The target was sporulation protein Cse60 from Lactobacillaceae. Its binding site lay mostly on β-strands, where a hydrophobic patch of valine, methionine and isoleucine adjoined a more polar stretch rich in serine and threonine.

Target sequence: MTRVKVFSSYHENELDILMNKWLAEHPDINIRDIKLSSSLASVNDDGIPLFTAMVIFTPRTAPI

Starting design, a helical minibinder of 84 residues: SKEEEAEKREFARIAQRLVKVALKIQKEGPDQLIKALEEELAEAAEDEKPILAAVLEHLKQQPPEHQAVQLAVFIALFYAAANS

The predicted pose of the binder on its target:
């Protein structure tokens, strides 16, 4: 029943865009939580922030 | 609630499986990460499979040099979800 969807990006604004697009495509879910994290990813010997969002959700119960 | 407690235990089990993957690649090398995760997915309980599949598909889309860092991020996120 519980599902997750993960997004990552080097840019926080891109992360928001990806997440909102996905949410618009799935109006039939109940969002339980959204976990956010950042980590340093190595690019050319420098650490660059990598932003991760994990949406924890369940399907909506259909009316019957 | 009972459903919230079961969900937290599921997140803890998923985190433990991801730790097993991390320990395996420490021994065998990071190039074994996807294979090890596929093996854990195959052995997972039915309620764990959709979550592990989502993790696997995300990691397959990442550059190989970032997969181990992302695995560590997932371990932290699932433990946080298990203790929330």

Helices 3 and 4 of the binder supplied most of the interface, while helix 1 reached the target near its N terminus. Every verdict on binding rested on a prediction, and the structures too were computed rather than measured. Each step mutated the working design, the best variant up to that point, and was compared with it.

## Step 1: H58Y

H58Y ranked worse than the starting design and was dropped. His58, on binder helix 3, had rested against target Val6, Phe7 and Ser8 and formed a hydrogen bond to Ser8. The tyrosine variant could not be placed reliably on the target. Tyrosine can also form hydrogen bonds, but its hydroxyl lies farther from the backbone and may have overshot the serine.

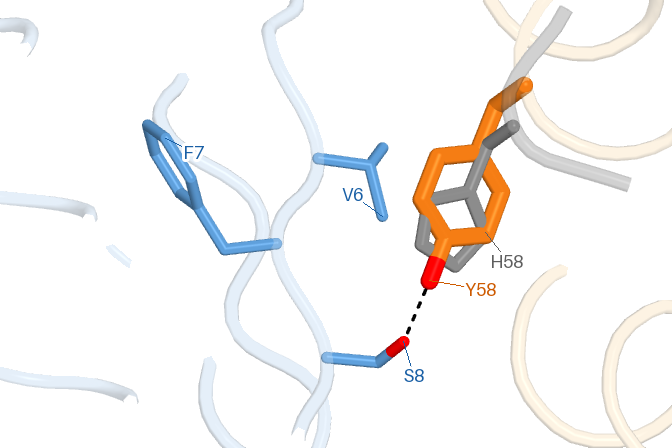
H58Y beside target Val6, Phe7 and Ser8, with the old side chain in gray, the new one in orange and target residues in blue. Dashes in these pictures mark polar contacts in a single prediction; the discussion ignores those that don't recur across predictions.

## Step 2: F74L+F78Y

The pair F74L+F78Y scored below the working design. On binder helix 4, Phe74 had covered target Val6, and Phe78 had covered target Val4 and Met54. No dependable model of the new complex emerged. A hydroxyl at position 78 could be costly to bury against these nonpolar side chains, although the two mutations were not separated.

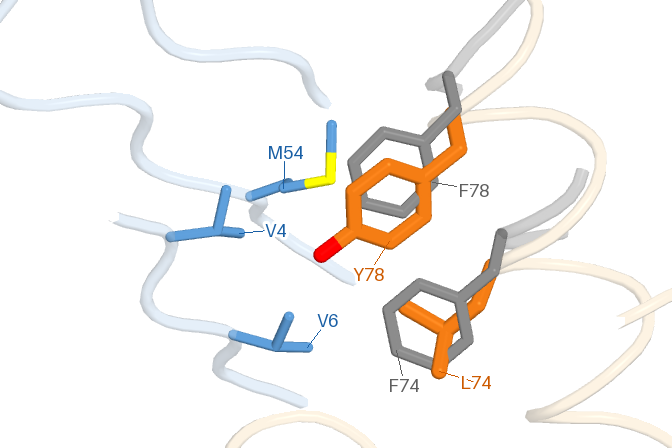
F74L+F78Y with target Val4, Val6 and Met54.

## Step 3: H58R

H58R was computed to be unfavorable and was not kept. The prediction left the binder's position uncertain, so it was unclear what replaced the histidine's contacts with target Val6, Phe7 and Ser8. A long, charged, flexible side chain plausibly fitted this strand less well than a compact ring.

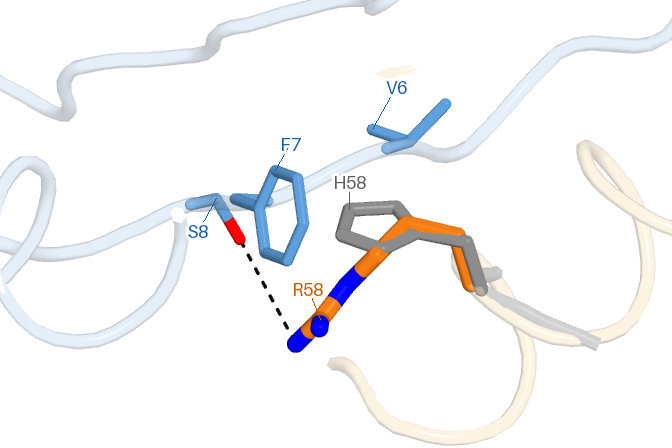
H58R near target Val6, Phe7 and Ser8.

## Step 4: F78W+A81I

Predicted affinity was lower with F78W+A81I, and the working design stood. Both mutations enlarged side chains on binder helix 4, where Phe78 had lain against target Val4 and Met54 and Ala81 had only grazed target Lys35 and Ile56. The variant had no well-defined binding mode, perhaps because the added bulk kept the helix from lying against the strands.

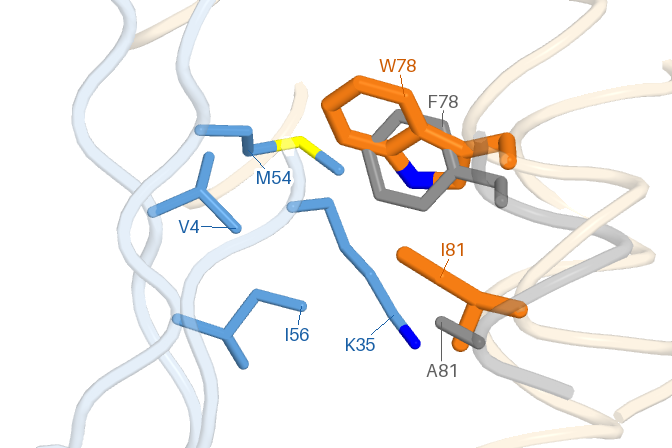
F78W+A81I with target Val4, Lys35, Met54 and Ile56.

## Step 5: F78W

F78W alone ranked far worse than the working design and was discarded. Its placement was again unreliable, suggesting that the space over target Val4 and Met54 accommodated a phenyl ring more readily than the larger indole. The loss exceeded that in step 4, so A81I may have partly offset the tryptophan, though no contacts showed how.

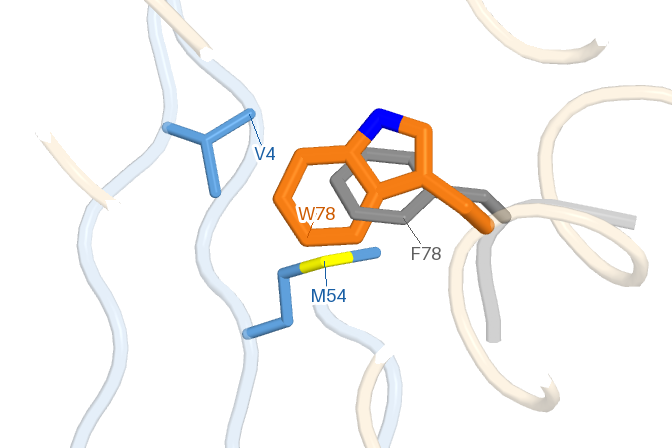
F78W opposite target Val4 and Met54.

## Step 6: A54W+S84Y

A54W+S84Y scored far below the working design. Ala54 on binder helix 3 had sat directly against target Val4, whereas Ser84, at the binder's C terminus, had only brushed target Lys35. The new contacts could not be determined. An alanine in direct contact often leaves little spare room, making crowding by tryptophan a reasonable but unisolated explanation.

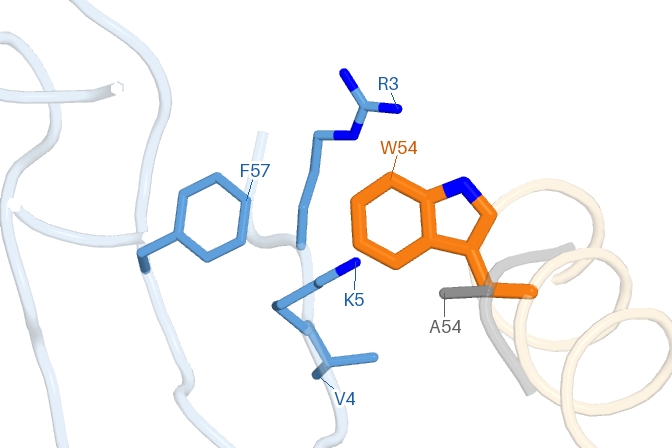
A54W among target Arg3, Val4, Lys5 and Phe57.

## Step 7: I51W+Q70Y

By the score, I51W+Q70Y was greatly inferior, and neither mutation was retained. Ile51 on binder helix 3 had contacted target Thr2 and Val4. Gln70 on helix 4 had touched target Leu50 and formed a hydrogen bond to Thr52. No trustworthy arrangement was predicted for the variant, and either large aromatic side chain could have obstructed the fit.

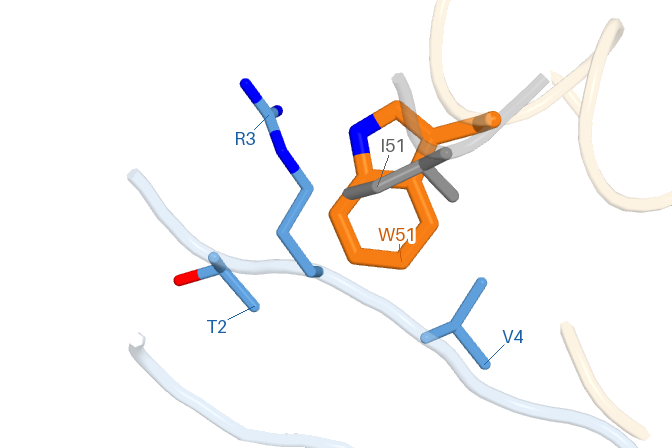
I51W beside target Thr2, Arg3 and Val4.

## Step 8: H58M

H58M lowered predicted affinity, leaving the starting design in place. Methionine offered nonpolar surface for target Val6 and Phe7 but was a poor substitute for histidine as a hydrogen-bond partner, and the complex was not modelled with confidence. Together with the tyrosine and arginine results, this suggested that binder position 58 favored histidine's combination of compact shape and polarity.

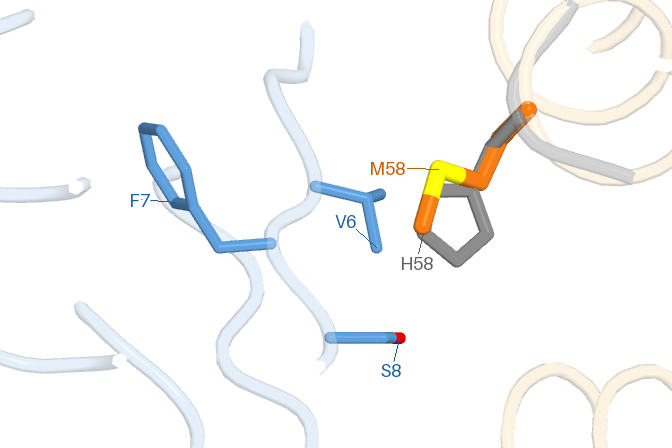
H58M with target Val6, Phe7 and Ser8.

## Step 9: V73T+F74L

V73T+F74L ranked far better and became the working design. On binder helix 4, Thr73 preserved valine's contact with target Thr52 and added a hydrogen bond to target Ser39. Leu74 lay against target Val6, as phenylalanine had.

Threonine is about the size of valine but carries a hydroxyl, which plausibly suited this serine-rich strand, while the smaller leucine may have let the helix settle more easily. Neither mutation was tested alone, so the gain belonged to the pair. F74L had also appeared in step 2, and the contrast pointed to the importance of the accompanying mutation.

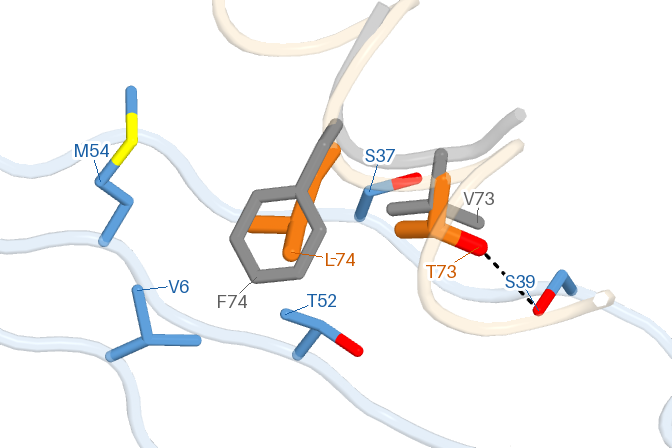
V73T+F74L with target Val6, Ser37, Ser39, Thr52 and Met54.

## Step 10: A81G

A81G left the ranking essentially unchanged and was not adopted. Binder Ala81 had made glancing contact with target Lys35 and Ile56, and glycine kept only the touch on Lys35. The methyl group near the end of helix 4 appeared to contribute little.

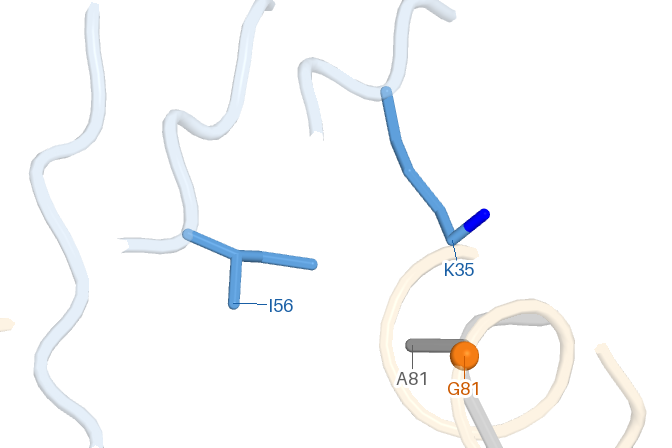
A81G near target Lys35 and Ile56.

## Step 11: H58R+F78M

H58R+F78M was computed to be unfavorable and was set aside. In the working design, binder His58 formed a hydrogen bond to the backbone of target Val6 and lay along Val6, Phe7 and Ser8. Arginine still touched Val6 and bonded to Ser8, but lost the backbone bond and the Phe7 contact. Binder Met78 reached target Met54 but, unlike phenylalanine, missed Val4.

Elsewhere, binder Phe11 gained contact with target Val4, and binder Gln70 lost contact with target Leu50. Thinner coverage of the strands probably explained the decline, which agreed with the earlier result for H58R alone.

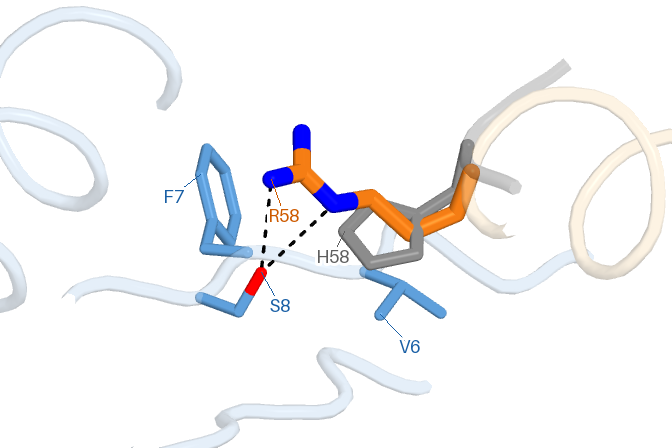
H58R alongside target Val6, Phe7 and Ser8.

## Step 12: A54G

A54G scored about level with the working design, which was kept. Removing the methyl group reduced the contact with target Val4 to a light touch, and binder Glu7 no longer rested against target Thr2. Position 54 apparently tolerated a smaller residue despite the lost packing.

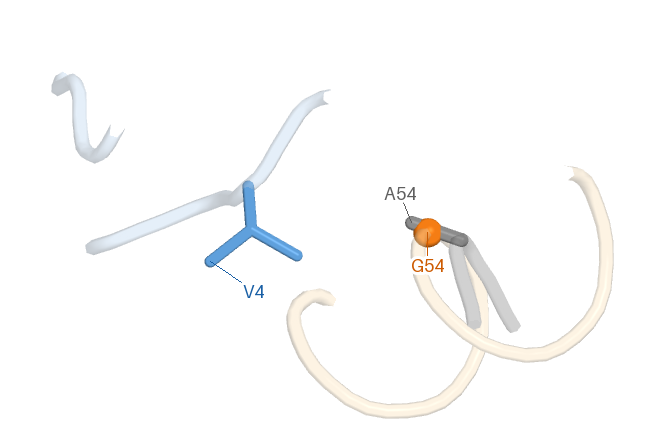
A54G facing target Val4.

## Step 13: A54F+Q70F

Predicted affinity was far lower for A54F+Q70F, and the pair was rejected. Binder Ala54 had contacted target Val4, while binder Gln70, in this comparison, bonded to target Ser8 and touched Leu50. The variant could not be positioned with confidence. As in steps 6 and 7, aromatic bulk at these positions may have crowded the interface, although none of those mutations was tested singly.

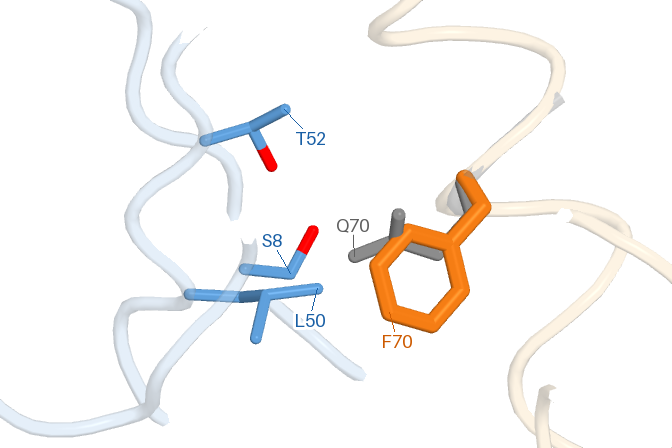
Q70F with target Ser8, Leu50 and Thr52.

## Step 14: L77I

L77I was computed to be roughly neutral and was not carried forward. On binder helix 4, isoleucine retained leucine's contacts with target Lys35, Ser37 and Met54 and added Thr52, while a hydrogen bond from binder Gln62 to target Ser8 disappeared. The two equally sized aliphatic side chains seemed to cover this surface about equally well.

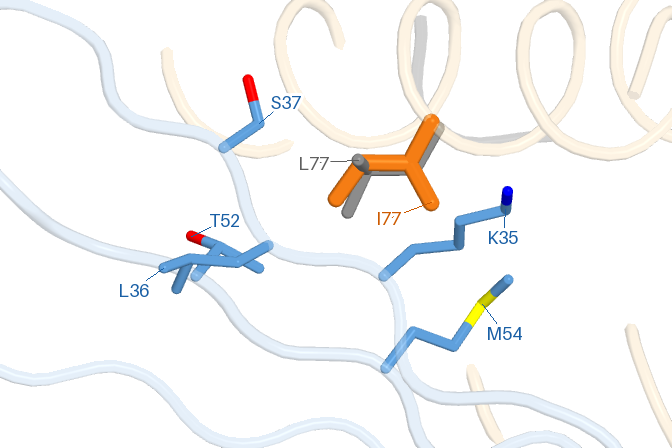
L77I among target Lys35, Leu36, Ser37, Thr52 and Met54.

## Step 15: E7Y

With E7Y the design ranked about the same, so glutamate stayed. Glu7 on binder helix 1 had touched target Thr2 and formed a salt bridge with target Arg32. Tyrosine instead lay against target Thr2, Arg32 and Ile56, and binder Phe11 gained contact with target Val4. The broader packing may have compensated for the lost charge pair.

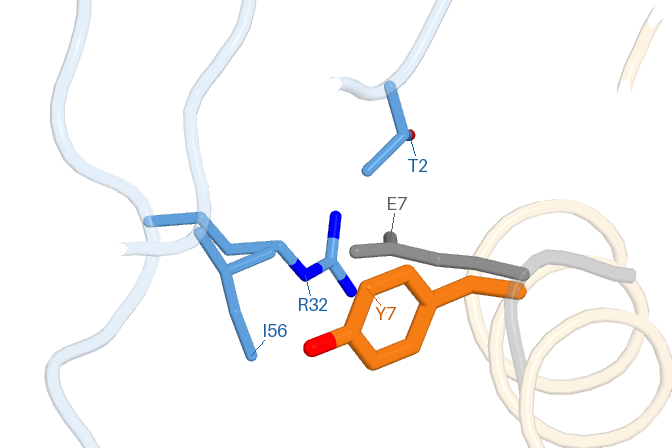
E7Y beside target Thr2, Arg32 and Ile56.

## Step 16: K35A

K35A made no appreciable difference to predicted affinity and was not retained. This lysine belonged to binder helix 2 and was distinct from the target's Lys35. Neither it nor the alanine made persistent contact with the target, consistent with a position outside the interface.

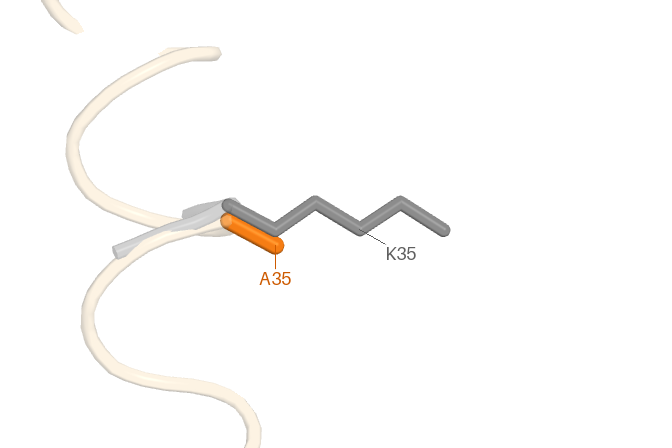
K35A on the binder, with no target residue near enough to be drawn.

## Step 17: E10L

E10L scored above the working design and was carried forward alongside V73T+F74L. Glu10 on binder helix 1 had no consistent target contact, and leucine only grazed target Thr2. So small a contact did not by itself explain the gain. Removing a charge at the edge of the interface or stabilizing the helix might have contributed.

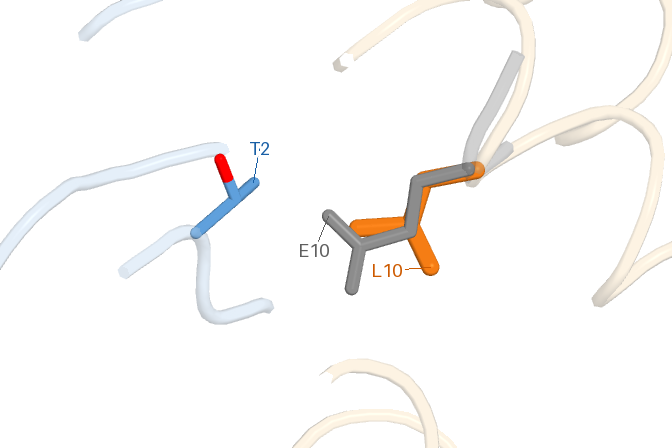
E10L near target Thr2.

## Step 18: Q70V

Q70V was superior by the score and joined the working design. Binder Gln70 had lain against target Leu50 and, in this comparison, bonded to Thr52, whereas valine only lightly touched target Ser8, Leu50 and Thr52. The gains appeared at other positions: binder Val69 now contacted target Ser39 and Leu50, and binder His58 acquired a hydrogen bond to target Ser8 as binder Gln62 lost its own. The shorter side chain may have allowed its neighbors to approach the strands more closely.

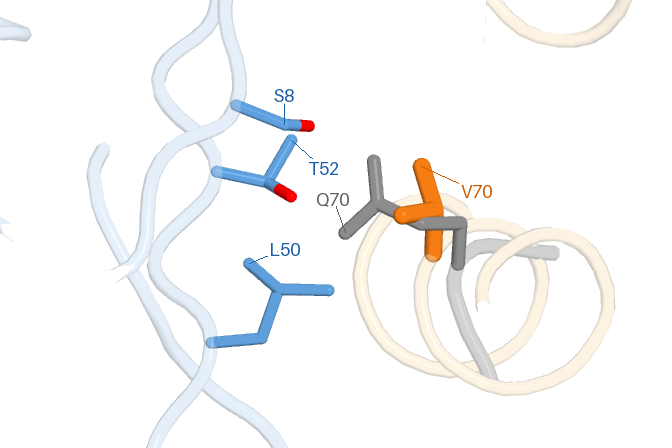
Q70V with target Ser8, Leu50 and Thr52.

## The final design and the target's preferences

The best design overall carried E10L+Q70V+V73T+F74L. It ranked far better than the start, and its interface was predicted with confidence.

Final sequence: SKEEEAEKRLFARIAQRLVKVALKIQKEGPDQLIKALEEELAEAAEDEKPILAAVLEHLKQQPPEHQAVVLATLIALFYAAANS

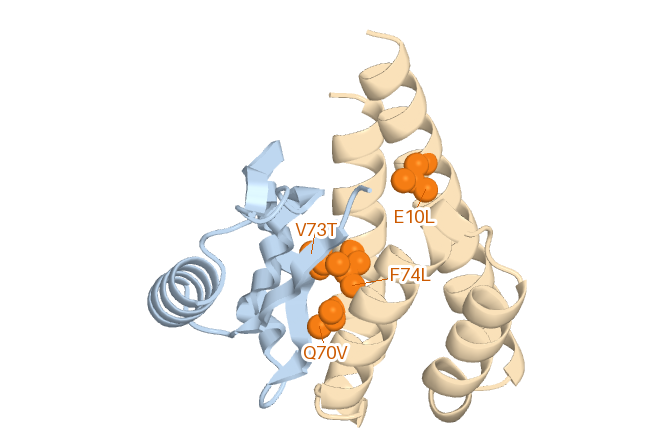
The final complex, with the target in pale blue, the binder in pale orange and the side chains of E10L+Q70V+V73T+F74L as orange spheres.

Over the target's hydrophobic patch, the predictions favored nonpolar side chains of closely matched size. Binder Ile51, Ala54 and Phe78 surrounded target Val4, binder Leu74 covered target Val6, and binder Leu77 and Phe78 shared target Met54. Glycine was tolerated at position 54 and isoleucine at 77.

Along the polar stretch, they favored compact hydrogen-bonding residues. Binder His58 bonded to target Ser8 and the Val6 backbone, and binder Thr73, introduced together with Leu74, bonded to the side chain and backbone of target Ser39. Valine was preferred to glutamine at position 70, next to the contacts of binder Val69 with target Ser39, Ala41 and Leu50.

At the margins, binder position 7 accepted glutamate or tyrosine against target Arg32, and position 10 favored leucine over glutamate. Binder Phe11, Pro50 and His66 also contacted the target, the last through a hydrogen bond to Tyr10, but were never varied.

The predictions argued against replacing His58 or enlarging Phe78 to tryptophan. On the less direct evidence of paired mutations, they also disfavored tyrosine or methionine at position 78 and large aromatic residues at 51, 54 and 70. Overall, they favored a close fit with well-placed hydrogen bonds over added bulk.